# Fitting a minibinder to a partly polar face of an isomerase

A protein surface that mixes greasy patches with charged groups poses an awkward problem: a binder must cover the hydrocarbon without depriving polar atoms of their partners. The site here, on 5-carboxymethyl-2-hydroxymuconate Delta-isomerase from Rickettsiales, was such a surface, mostly helical, with leucine, valine and alanine among threonines, glutamines and glutamates. All structures and binding effects described here were predicted by computation, not measured.

Target sequence: MPHAVIEYTTNVNYPTEFAKITQIVHNVMIQSKLFSVKDIKTRSHKIDDFLLGEKGRQGSFVHVTIYLLEGRTILQKQTLSETLLEALQAPLINVDQLTINIQEIVKDTYRKHVRS

Starting binder, 67 residues: NNWYDPKDPTPAGRRKKRAYEARVAASRQRLIDKIERLLAEALAPGSKASPEEIESLTSMLLYGMSQ

Computed backbone of the complex, before any changes:
């Protein structure tokens, strides 16, 4: 752990390559000091089939889910989500809605293997 | 959804670029202001903030200032 997962709608001309947006999220995860850098896994998914409220297919959104192990404080999680929100304002300026969710996972059922 | 195009050289495009840059500066400042408030609270007498929480806030402040 952690995993940062970005979902973005395809109906937007993003002012920068989306790979750069993925990199911004990854860098915020590093700078938070909450994780071992080697464990941070950051990815984005292009979403072709979506609806946003009454706008339907004319609406656009980017949603970021941060999966992390339980045990971080509310202050640590709030700081991480607020930092992500502000860091993404500019590159996502053409997007209708940007949302960040911090999702805790249960430590006792998480398993990891690292190839040496 | 595509109101801003960084490649638009027209007067309207230049105006949108200035507005974009102002939004970038405002976003950076909001982040700095938020983190500074949280750090001040964490360092205040009677705070229960851990060294790890203070380290994370400090790192995020420096990140915001470097943007």
């Amino acid at each position: 752990m952690p995993h940062a997962v970005i979902e973005y709608t395809t109906n937007v001309n993003y002012p920068t390559e989306f790979a750069k947006i993925t990199q911004i999220v990854h860098n915020v995860m590093i700078q938070s000091k909450l994780f071992s850098v080697k464990d941070i896994k950051t990815r984005s998914h292009k979403i072709d089939d979506f609806l946003l409220g009454e706008k339907g297919r004319q609406g656009s959104f980017v949603h970021v889910t941060i999966y992390l192990l339980e045990g971080r404080t509310i202050l640590q999680k709030q700081t991480l989500s607020e930092t992500l929100l502000e860091a993404l304002q500019a590159p996502l300026i053409n997007v209708d809605q940007l949302t960040i969710n911090i999702q805790e996972i249960v430590k006792d059922t998480y398993r990891k293997h690292v190839r040496s | 959804n595509n109101w801003y195009d960084p490649k638009d050289p027209t007067p309207a495009g230049r105006r949108k670029k200035r507005a974009y840059e102002a939004r970038v500066a405002a976003s950076r400042q909001r982040l700095i202001d938020k983190i500074e408030r949280l750090l001040a609270e964490a360092l205040a007498p009677g705070s229960k903030a851990s060294p790890e929480e203070i380290e994370s806030l400090t790192s995020m402040l420096l990140y915001g200032m470097s943007q």

The binder met the site with two helices and an N-terminal loop. Each trial changed the incumbent, the best design so far, and was compared with it.

## Trial 1: proline in place of Tyr63

On the binder's second helix, Tyr63 lay against the target's Val28, Gln31 and Thr83. Proline there was predicted to be severely damaging, and the incumbent stayed. The variant could not be placed reliably on the target. Proline removes the aromatic ring and lacks the backbone NH a helix needs, so both packing and fold may have suffered.

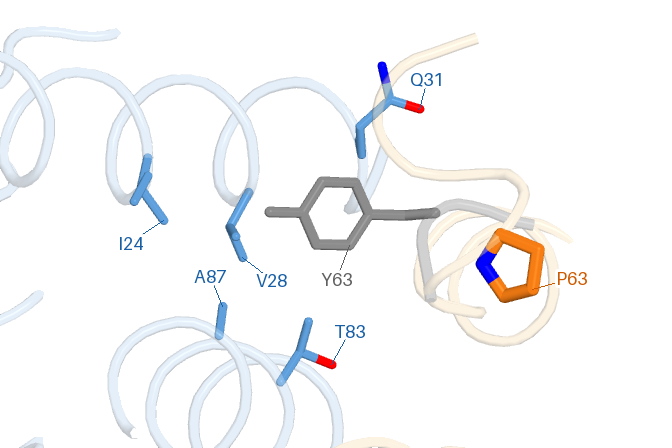
Proline in place of Tyr63, laid onto the earlier design's pose near the target's Val28, Gln31 and Thr83, with the old side chain gray, the new one orange and target residues blue. Each close-up shows one of several predicted models, with close polar atoms joined by dashes; the text counts only contacts that most of the models share.

## Trial 2: arginine in place of Leu38

Leu38, on the binder's first helix, touched the target's Leu75. With arginine, the design ranked far higher and became the incumbent. Arg38 kept that contact, adding a hydrogen bond to the target's Thr79 and a salt bridge with its Glu82. Arginine probably suited this mixed patch because its hydrocarbon stem could cover leucine while its charged tip reached polar partners.

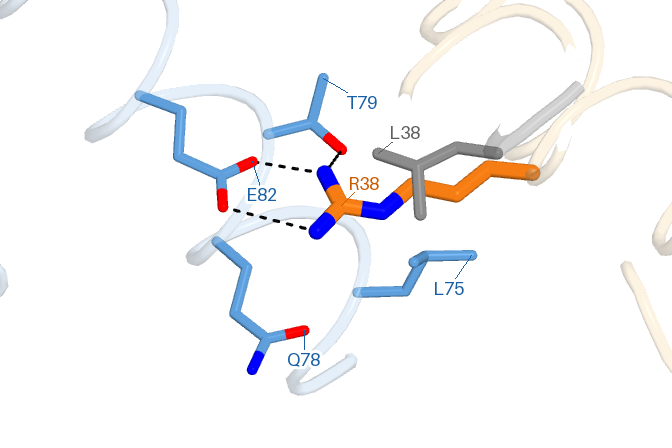
Arginine in place of Leu38, with the target's Leu75, Gln78, Thr79 and Glu82.

## Trial 3: alanine in place of Arg23

The binder's Arg23, in the first helix, had no persistent partner on the target. Alanine was nevertheless expected to hurt and was not kept. It found no partner either, so the contacts left this loss unexplained.

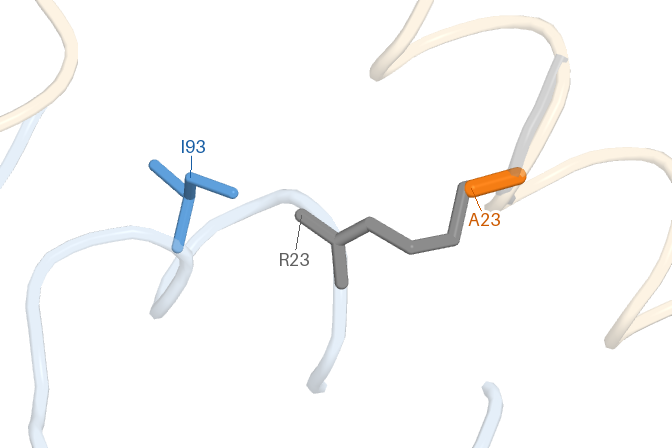
Alanine in place of Arg23, near the target's Ile93.

## Trial 4: glycine in place of Ser59

From the second helix, Ser59 hydrogen-bonded to the backbone of the target's Gln31 and leaned on its Lys33. Glycine was predicted to be advantageous and joined the incumbent.

Gly59 only grazed those residues, but the binder's Ser56 now reached the target's Leu34, and Arg38 its Gln78, while hydrogen bonds to the target's Glu86 lapsed. Glycine usually destabilizes helices, but here the missing side chain may have let the helix settle more comfortably against the target.

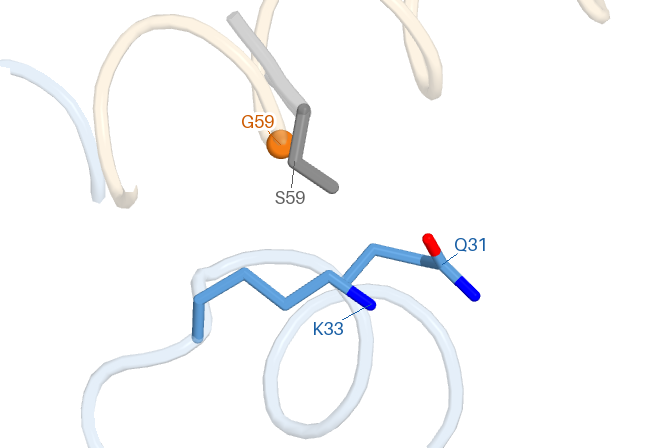
Glycine in place of Ser59, beside the target's Gln31 and Lys33.

## Trial 5: alanine in place of Arg23, alongside Gly59

The same change was tried on the new incumbent, where Arg23 still had no lasting target contact. This variant ranked far lower and was dropped. Ala23 brushed the target's Ala90 and Ile93, and the binder's loop shifted, Trp3 leaving the target's Asn11, Val12 and Asn13 for Ile93. Arg23 may have supported the binder's own shape, though the contacts did not establish that.

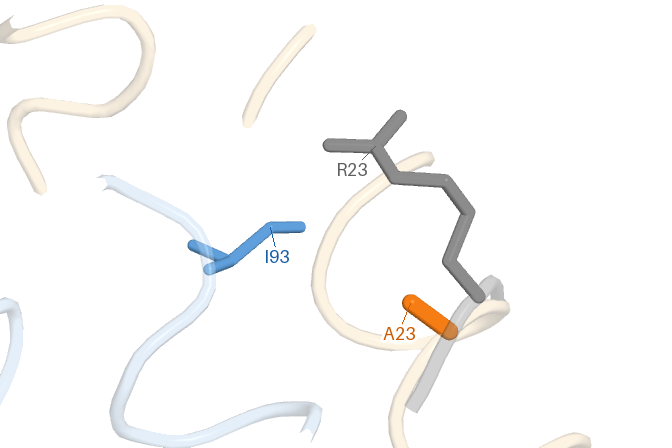
Alanine in place of Arg23 near the target's Ile93, with the old binder laid onto the new pose.

## Trial 6: alanine in place of Arg28

Arg28, on the first helix, rested against the target's Glu86 and formed a salt bridge with it. Alanine was expected to hurt badly, so arginine stayed. Ala28 lost hold of the target, and the binder's Trp3 again left its neighbours. A methyl group could supply neither reach nor positive charge, and either loss might have mattered.

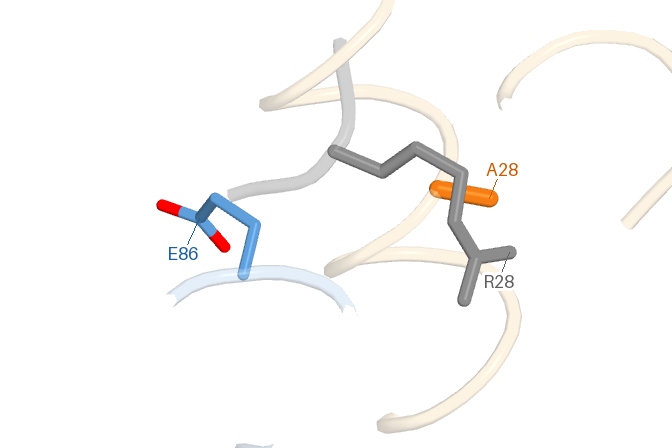
Alanine in place of Arg28, opposite the target's Glu86.

## Trial 7: leucine in place of both Val24 and Gly64

Val24, on the first helix, touched the target's Ala90, while Gly64, on the second, made no regular contact. The pair ranked higher, and both leucines were carried forward.

Leu24 spanned the target's Gln89 and Ala90, and Leu64 reached its Thr83 and Glu86. The binder's Ser27 and the backbone of Arg28 regained hydrogen bonds to that glutamate, although the Arg28 salt bridge disappeared. Extra coverage and leucine's liking for helices were plausible reasons, but neither change could be credited alone.

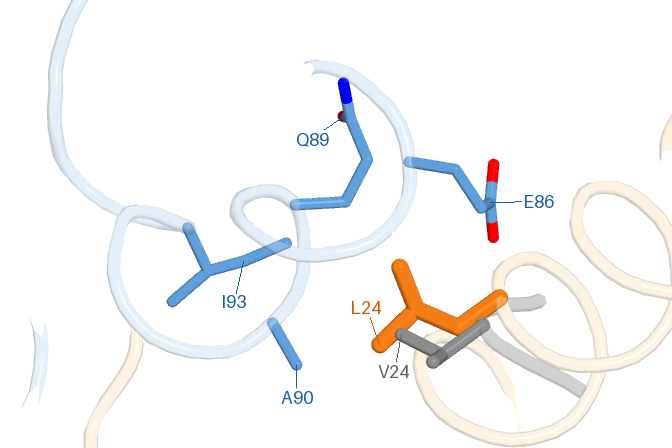
Leucine in place of Val24, with the target's Glu86, Gln89, Ala90 and Ile93.

## Trial 8: tryptophan in place of Arg38, valine in place of Tyr63

Arg38 held the target's Leu75, Thr79 and Glu82, and Tyr63 covered its Val28, Gln31, Thr83 and Ala87. The combination was predicted to be highly damaging and was discarded. Trp38 lay across the target's Leu75, Gln78 and Thr79 without the hydrogen bond or salt bridge, while Val63 no longer reached Val28 or Ala87. Lost polar pairing, lost nonpolar cover or both could have been responsible.

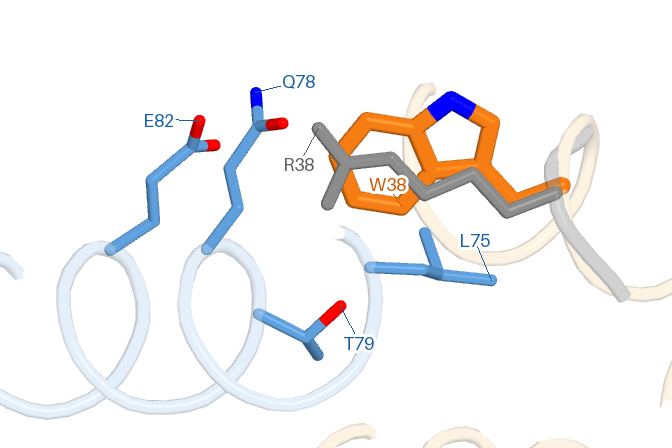
Tryptophan in place of Arg38, with the target's Leu75, Gln78, Thr79 and Glu82.

## Trial 9: tyrosine in place of Leu31, glutamate in place of Arg38

On the first helix, Leu31 sat against the target's Glu82 and Glu86, and Arg38 paired with that same Glu82. The variant ranked far below the incumbent, which stood. Tyr31 made new hydrogen bonds to the target's Thr79 and Thr83, but Glu38 put a negative charge beside Glu82, and nearby packing was lost. Repulsion was a likely contributor, although the larger ring may also have interfered.

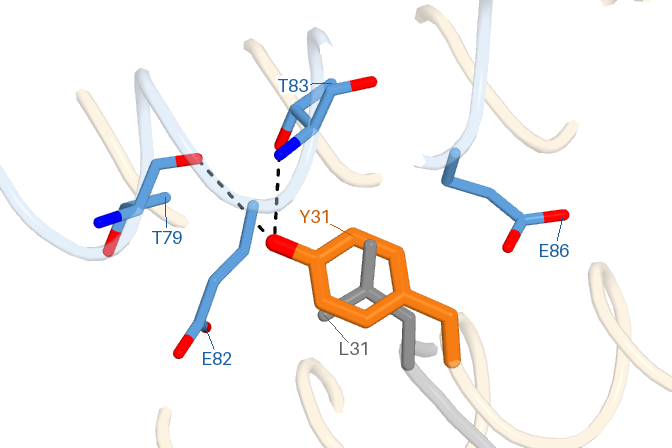
Tyrosine in place of Leu31, among the target's Thr79, Glu82, Thr83 and Glu86.

## Trial 10: aspartate in place of Glu53

Glu53, on the second helix, hydrogen-bonded to the target's Thr73 and touched its Gln76. Aspartate was predicted to be tolerated, without displacing the incumbent. Asp53 hydrogen-bonded to both residues and contacted the target's Leu75, suggesting that either length of acidic side chain could serve.

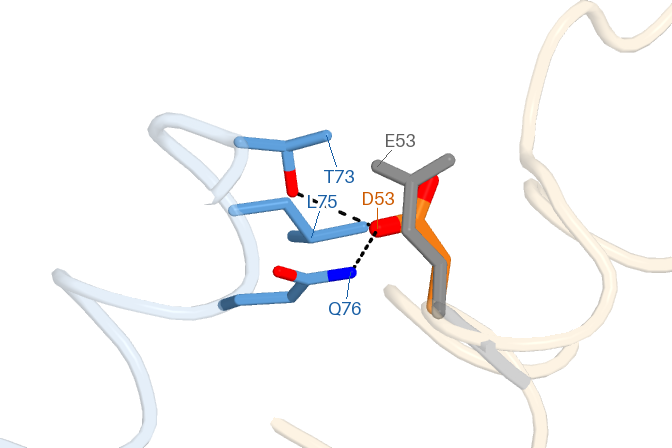
Aspartate in place of Glu53, with the target's Thr73, Leu75 and Gln76.

## Trial 11: tyrosine in place of Trp3, isoleucine in place of Leu31

The loop residue Trp3 touched the target's Val12 and Asn94, while Leu31 met its Glu82 and Glu86. Together, the changes were expected to hurt, and neither was kept. Tyr3 retained only the target's Asn94, and Ile31 only its Glu86. The smaller ring and the branch closer to the backbone each seemed to cover less, but their effects were not separated.

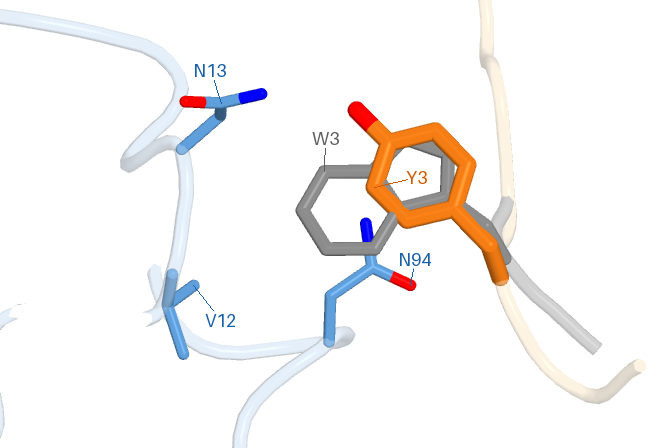
Tyrosine in place of Trp3, near the target's Val12, Asn13 and Asn94.

## Trial 12: leucine in place of Glu52, lysine in place of Glu53

In the second helix, Glu52 only skimmed the target's Gln76, whereas Glu53 touched it and hydrogen-bonded to Thr73. This design ranked lower and was set aside. Leu52 stayed peripheral, and Lys53 touched the target's Leu75 but lost the hydrogen bond, while the binder's Leu57 and Met60 gave up some packing. Losing an acceptor for the threonine hydroxyl may have mattered, though two acids vanished together.

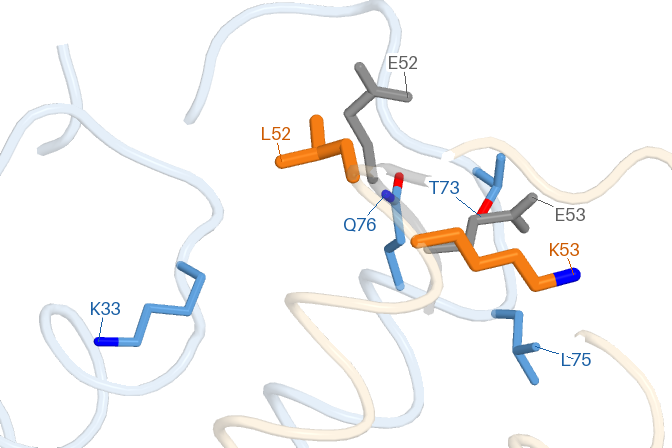
Leucine in place of Glu52 and lysine in place of Glu53, with the target's Lys33, Thr73, Leu75 and Gln76.

## Trial 13: glutamate in place of Trp3, aspartate in place of Glu52

Trp3 rested on the target's Val12 and Asn94, and Glu52 lay at the fringe of its Gln76. The ranking hardly moved, and the incumbent remained. Glu3 kept the target's Asn94 and hydrogen-bonded to its Asn13, while Asp52 stayed marginal. A polar contact may have compensated for the missing ring.

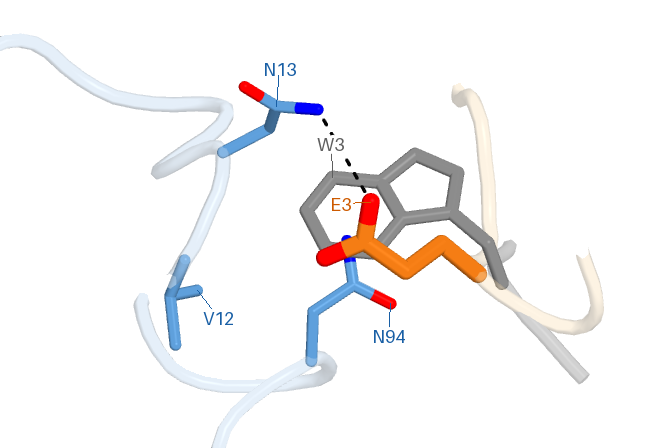
Glutamate in place of Trp3, near the target's Val12, Asn13 and Asn94.

## Trial 14: phenylalanine in place of Leu64

The binder's Leu64 contacted the target's Thr83 and Glu86. A large penalty was predicted for phenylalanine, so leucine was retained. Phe64 touched the same residues, but the binder's Tyr63 lost the target's Thr83, and Leu57 lost its Leu75. The rigid ring probably crowded the helix out of its best position.

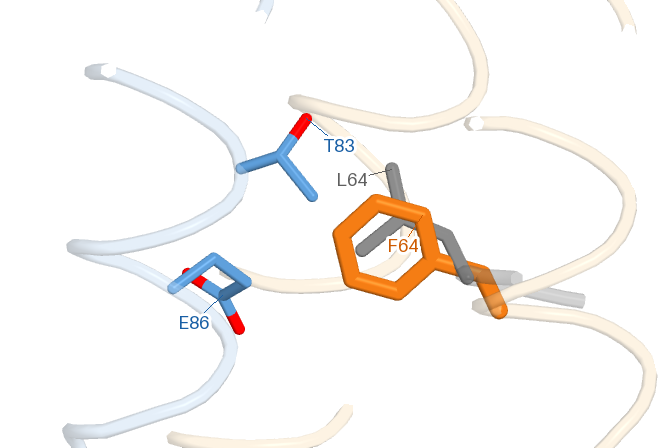
Phenylalanine in place of Leu64, against the target's Thr83 and Glu86.

## Trial 15: threonine in place of Gly59

Gly59 made only glancing contact with the target's Gln31 and Lys33. Threonine ranked lower and was not adopted. Like the original serine, it hydrogen-bonded to the Gln31 backbone and met Lys33, but the binder's Ser56 lost the target's Leu34, and Met60 its Val28 and Leu80. With both serine and threonine trailing glycine, a side chain here apparently cost its neighbours more than its hydrogen bond repaid.

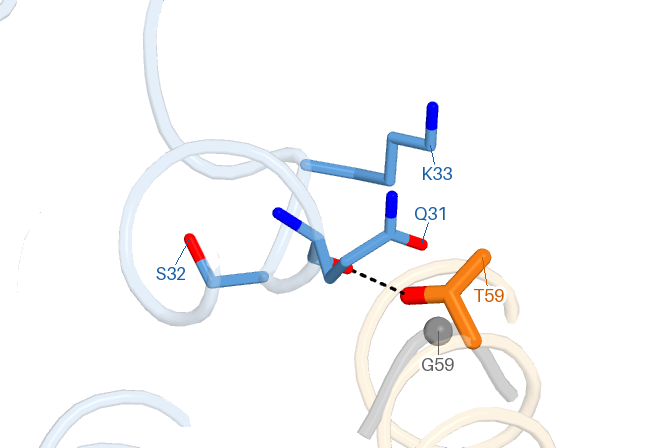
Threonine in place of Gly59, beside the target's Gln31, Ser32 and Lys33.

## Trial 16: glutamine in place of Leu24

The binder's Leu24 lay over the target's Gln89 and Ala90. Glutamine was expected to make little difference, and the incumbent was unchanged. Gln24 touched only Ala90, so the Gln89 contact looked dispensable. This hinted, without proving it, that Leu64 had contributed more to the earlier paired gain.

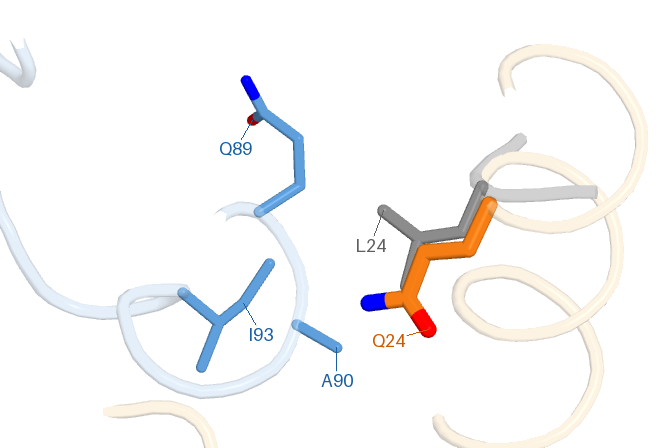
Glutamine in place of Leu24, with the target's Gln89, Ala90 and Ile93.

## Trial 17: arginine in place of Leu31

Leu31 was flanked by the target's Glu82 and Glu86. Arginine was predicted to be very damaging and was rejected. Arg31 touched only Glu86 and formed no salt bridge, while the binder's Trp3 lost its partners and Tyr63 slipped off the target's Thr83. The position seemed to need leucine's shape more than a complementary charge.

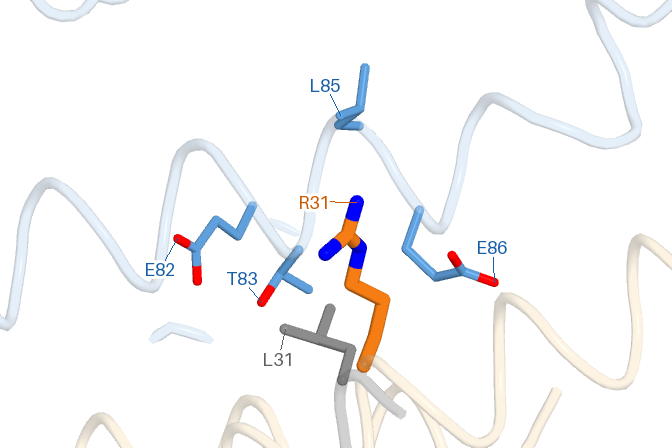
Arginine in place of Leu31, among the target's Glu82, Thr83, Leu85 and Glu86.

## Trial 18: lysine in place of Arg28, aspartate in place of Glu55

Arg28 met the target's Glu86 through packing and a backbone hydrogen bond, and Glu55, on the second helix, leaned on its Lys33. The pair was predicted to be tolerated but gave no reason to replace the incumbent. Lys28 preserved both interactions, whereas Asp55 scarcely reached the target's lysine. Keeping both charges, and a long side chain at 28, may have been enough.

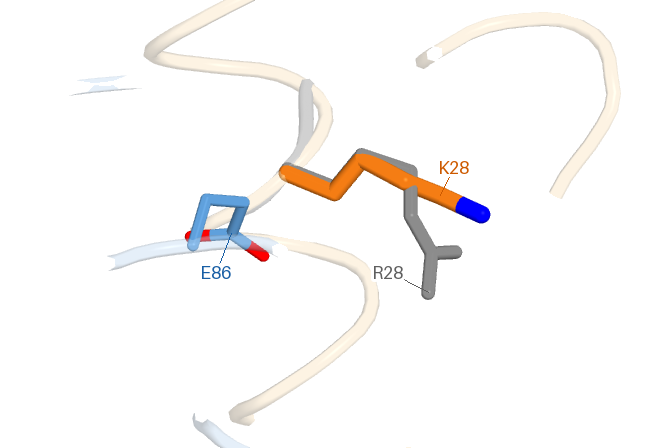
Lysine in place of Arg28, opposite the target's Glu86.

## The resulting design

The best design overall emerged from trial 7, carrying Leu24, Arg38, Gly59 and Leu64. It ranked far higher than the starting binder, and its interface was predicted with confidence.

Final binder: NNWYDPKDPTPAGRRKKRAYEARLAASRQRLIDKIERRLAEALAPGSKASPEEIESLTGMLLYLMSQ

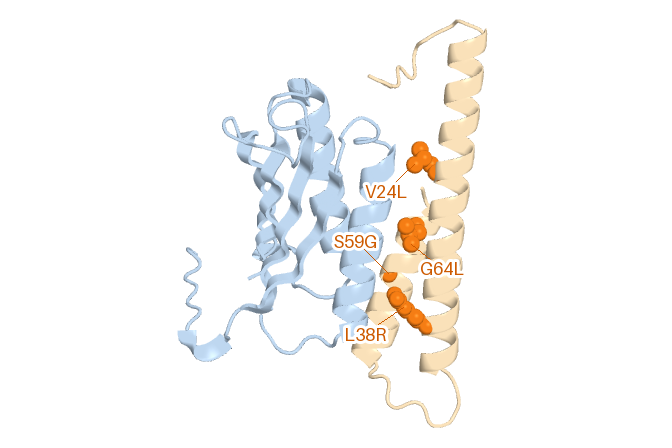
The final complex, with the target pale blue, the binder pale orange and side chains that differ from the start as orange spheres.

## What this target wants from a binder

The predictions favored a nonpolar core around the target's Val28, Thr79 and Thr83, supplied by the binder's Ile35, Leu57, Met60, Tyr63 and Leu64. Of these, the first three were never varied, tyrosine outranked proline at 63, and leucine outranked phenylalanine at 64. Leucine also led at binder position 31, despite its acidic neighbours, and glycine was preferred at 59.

Around that core, they favored arginine at binder position 38 for the target's Leu75, Thr79 and Glu82, a long basic side chain at 28 beside its Glu86, and an acid at 53 for its Thr73. Binder positions 3, 24, 52 and 55 appeared more forgiving.

The changes predicted to be worth avoiding were proline at 63, an aromatic ring at 64, arginine at 31, serine or threonine at 59, and alanine at 28 or 23, even though Arg23 had no stable hold on the target. Tryptophan or glutamate at 38 was also suspect, although each was tried only alongside another change.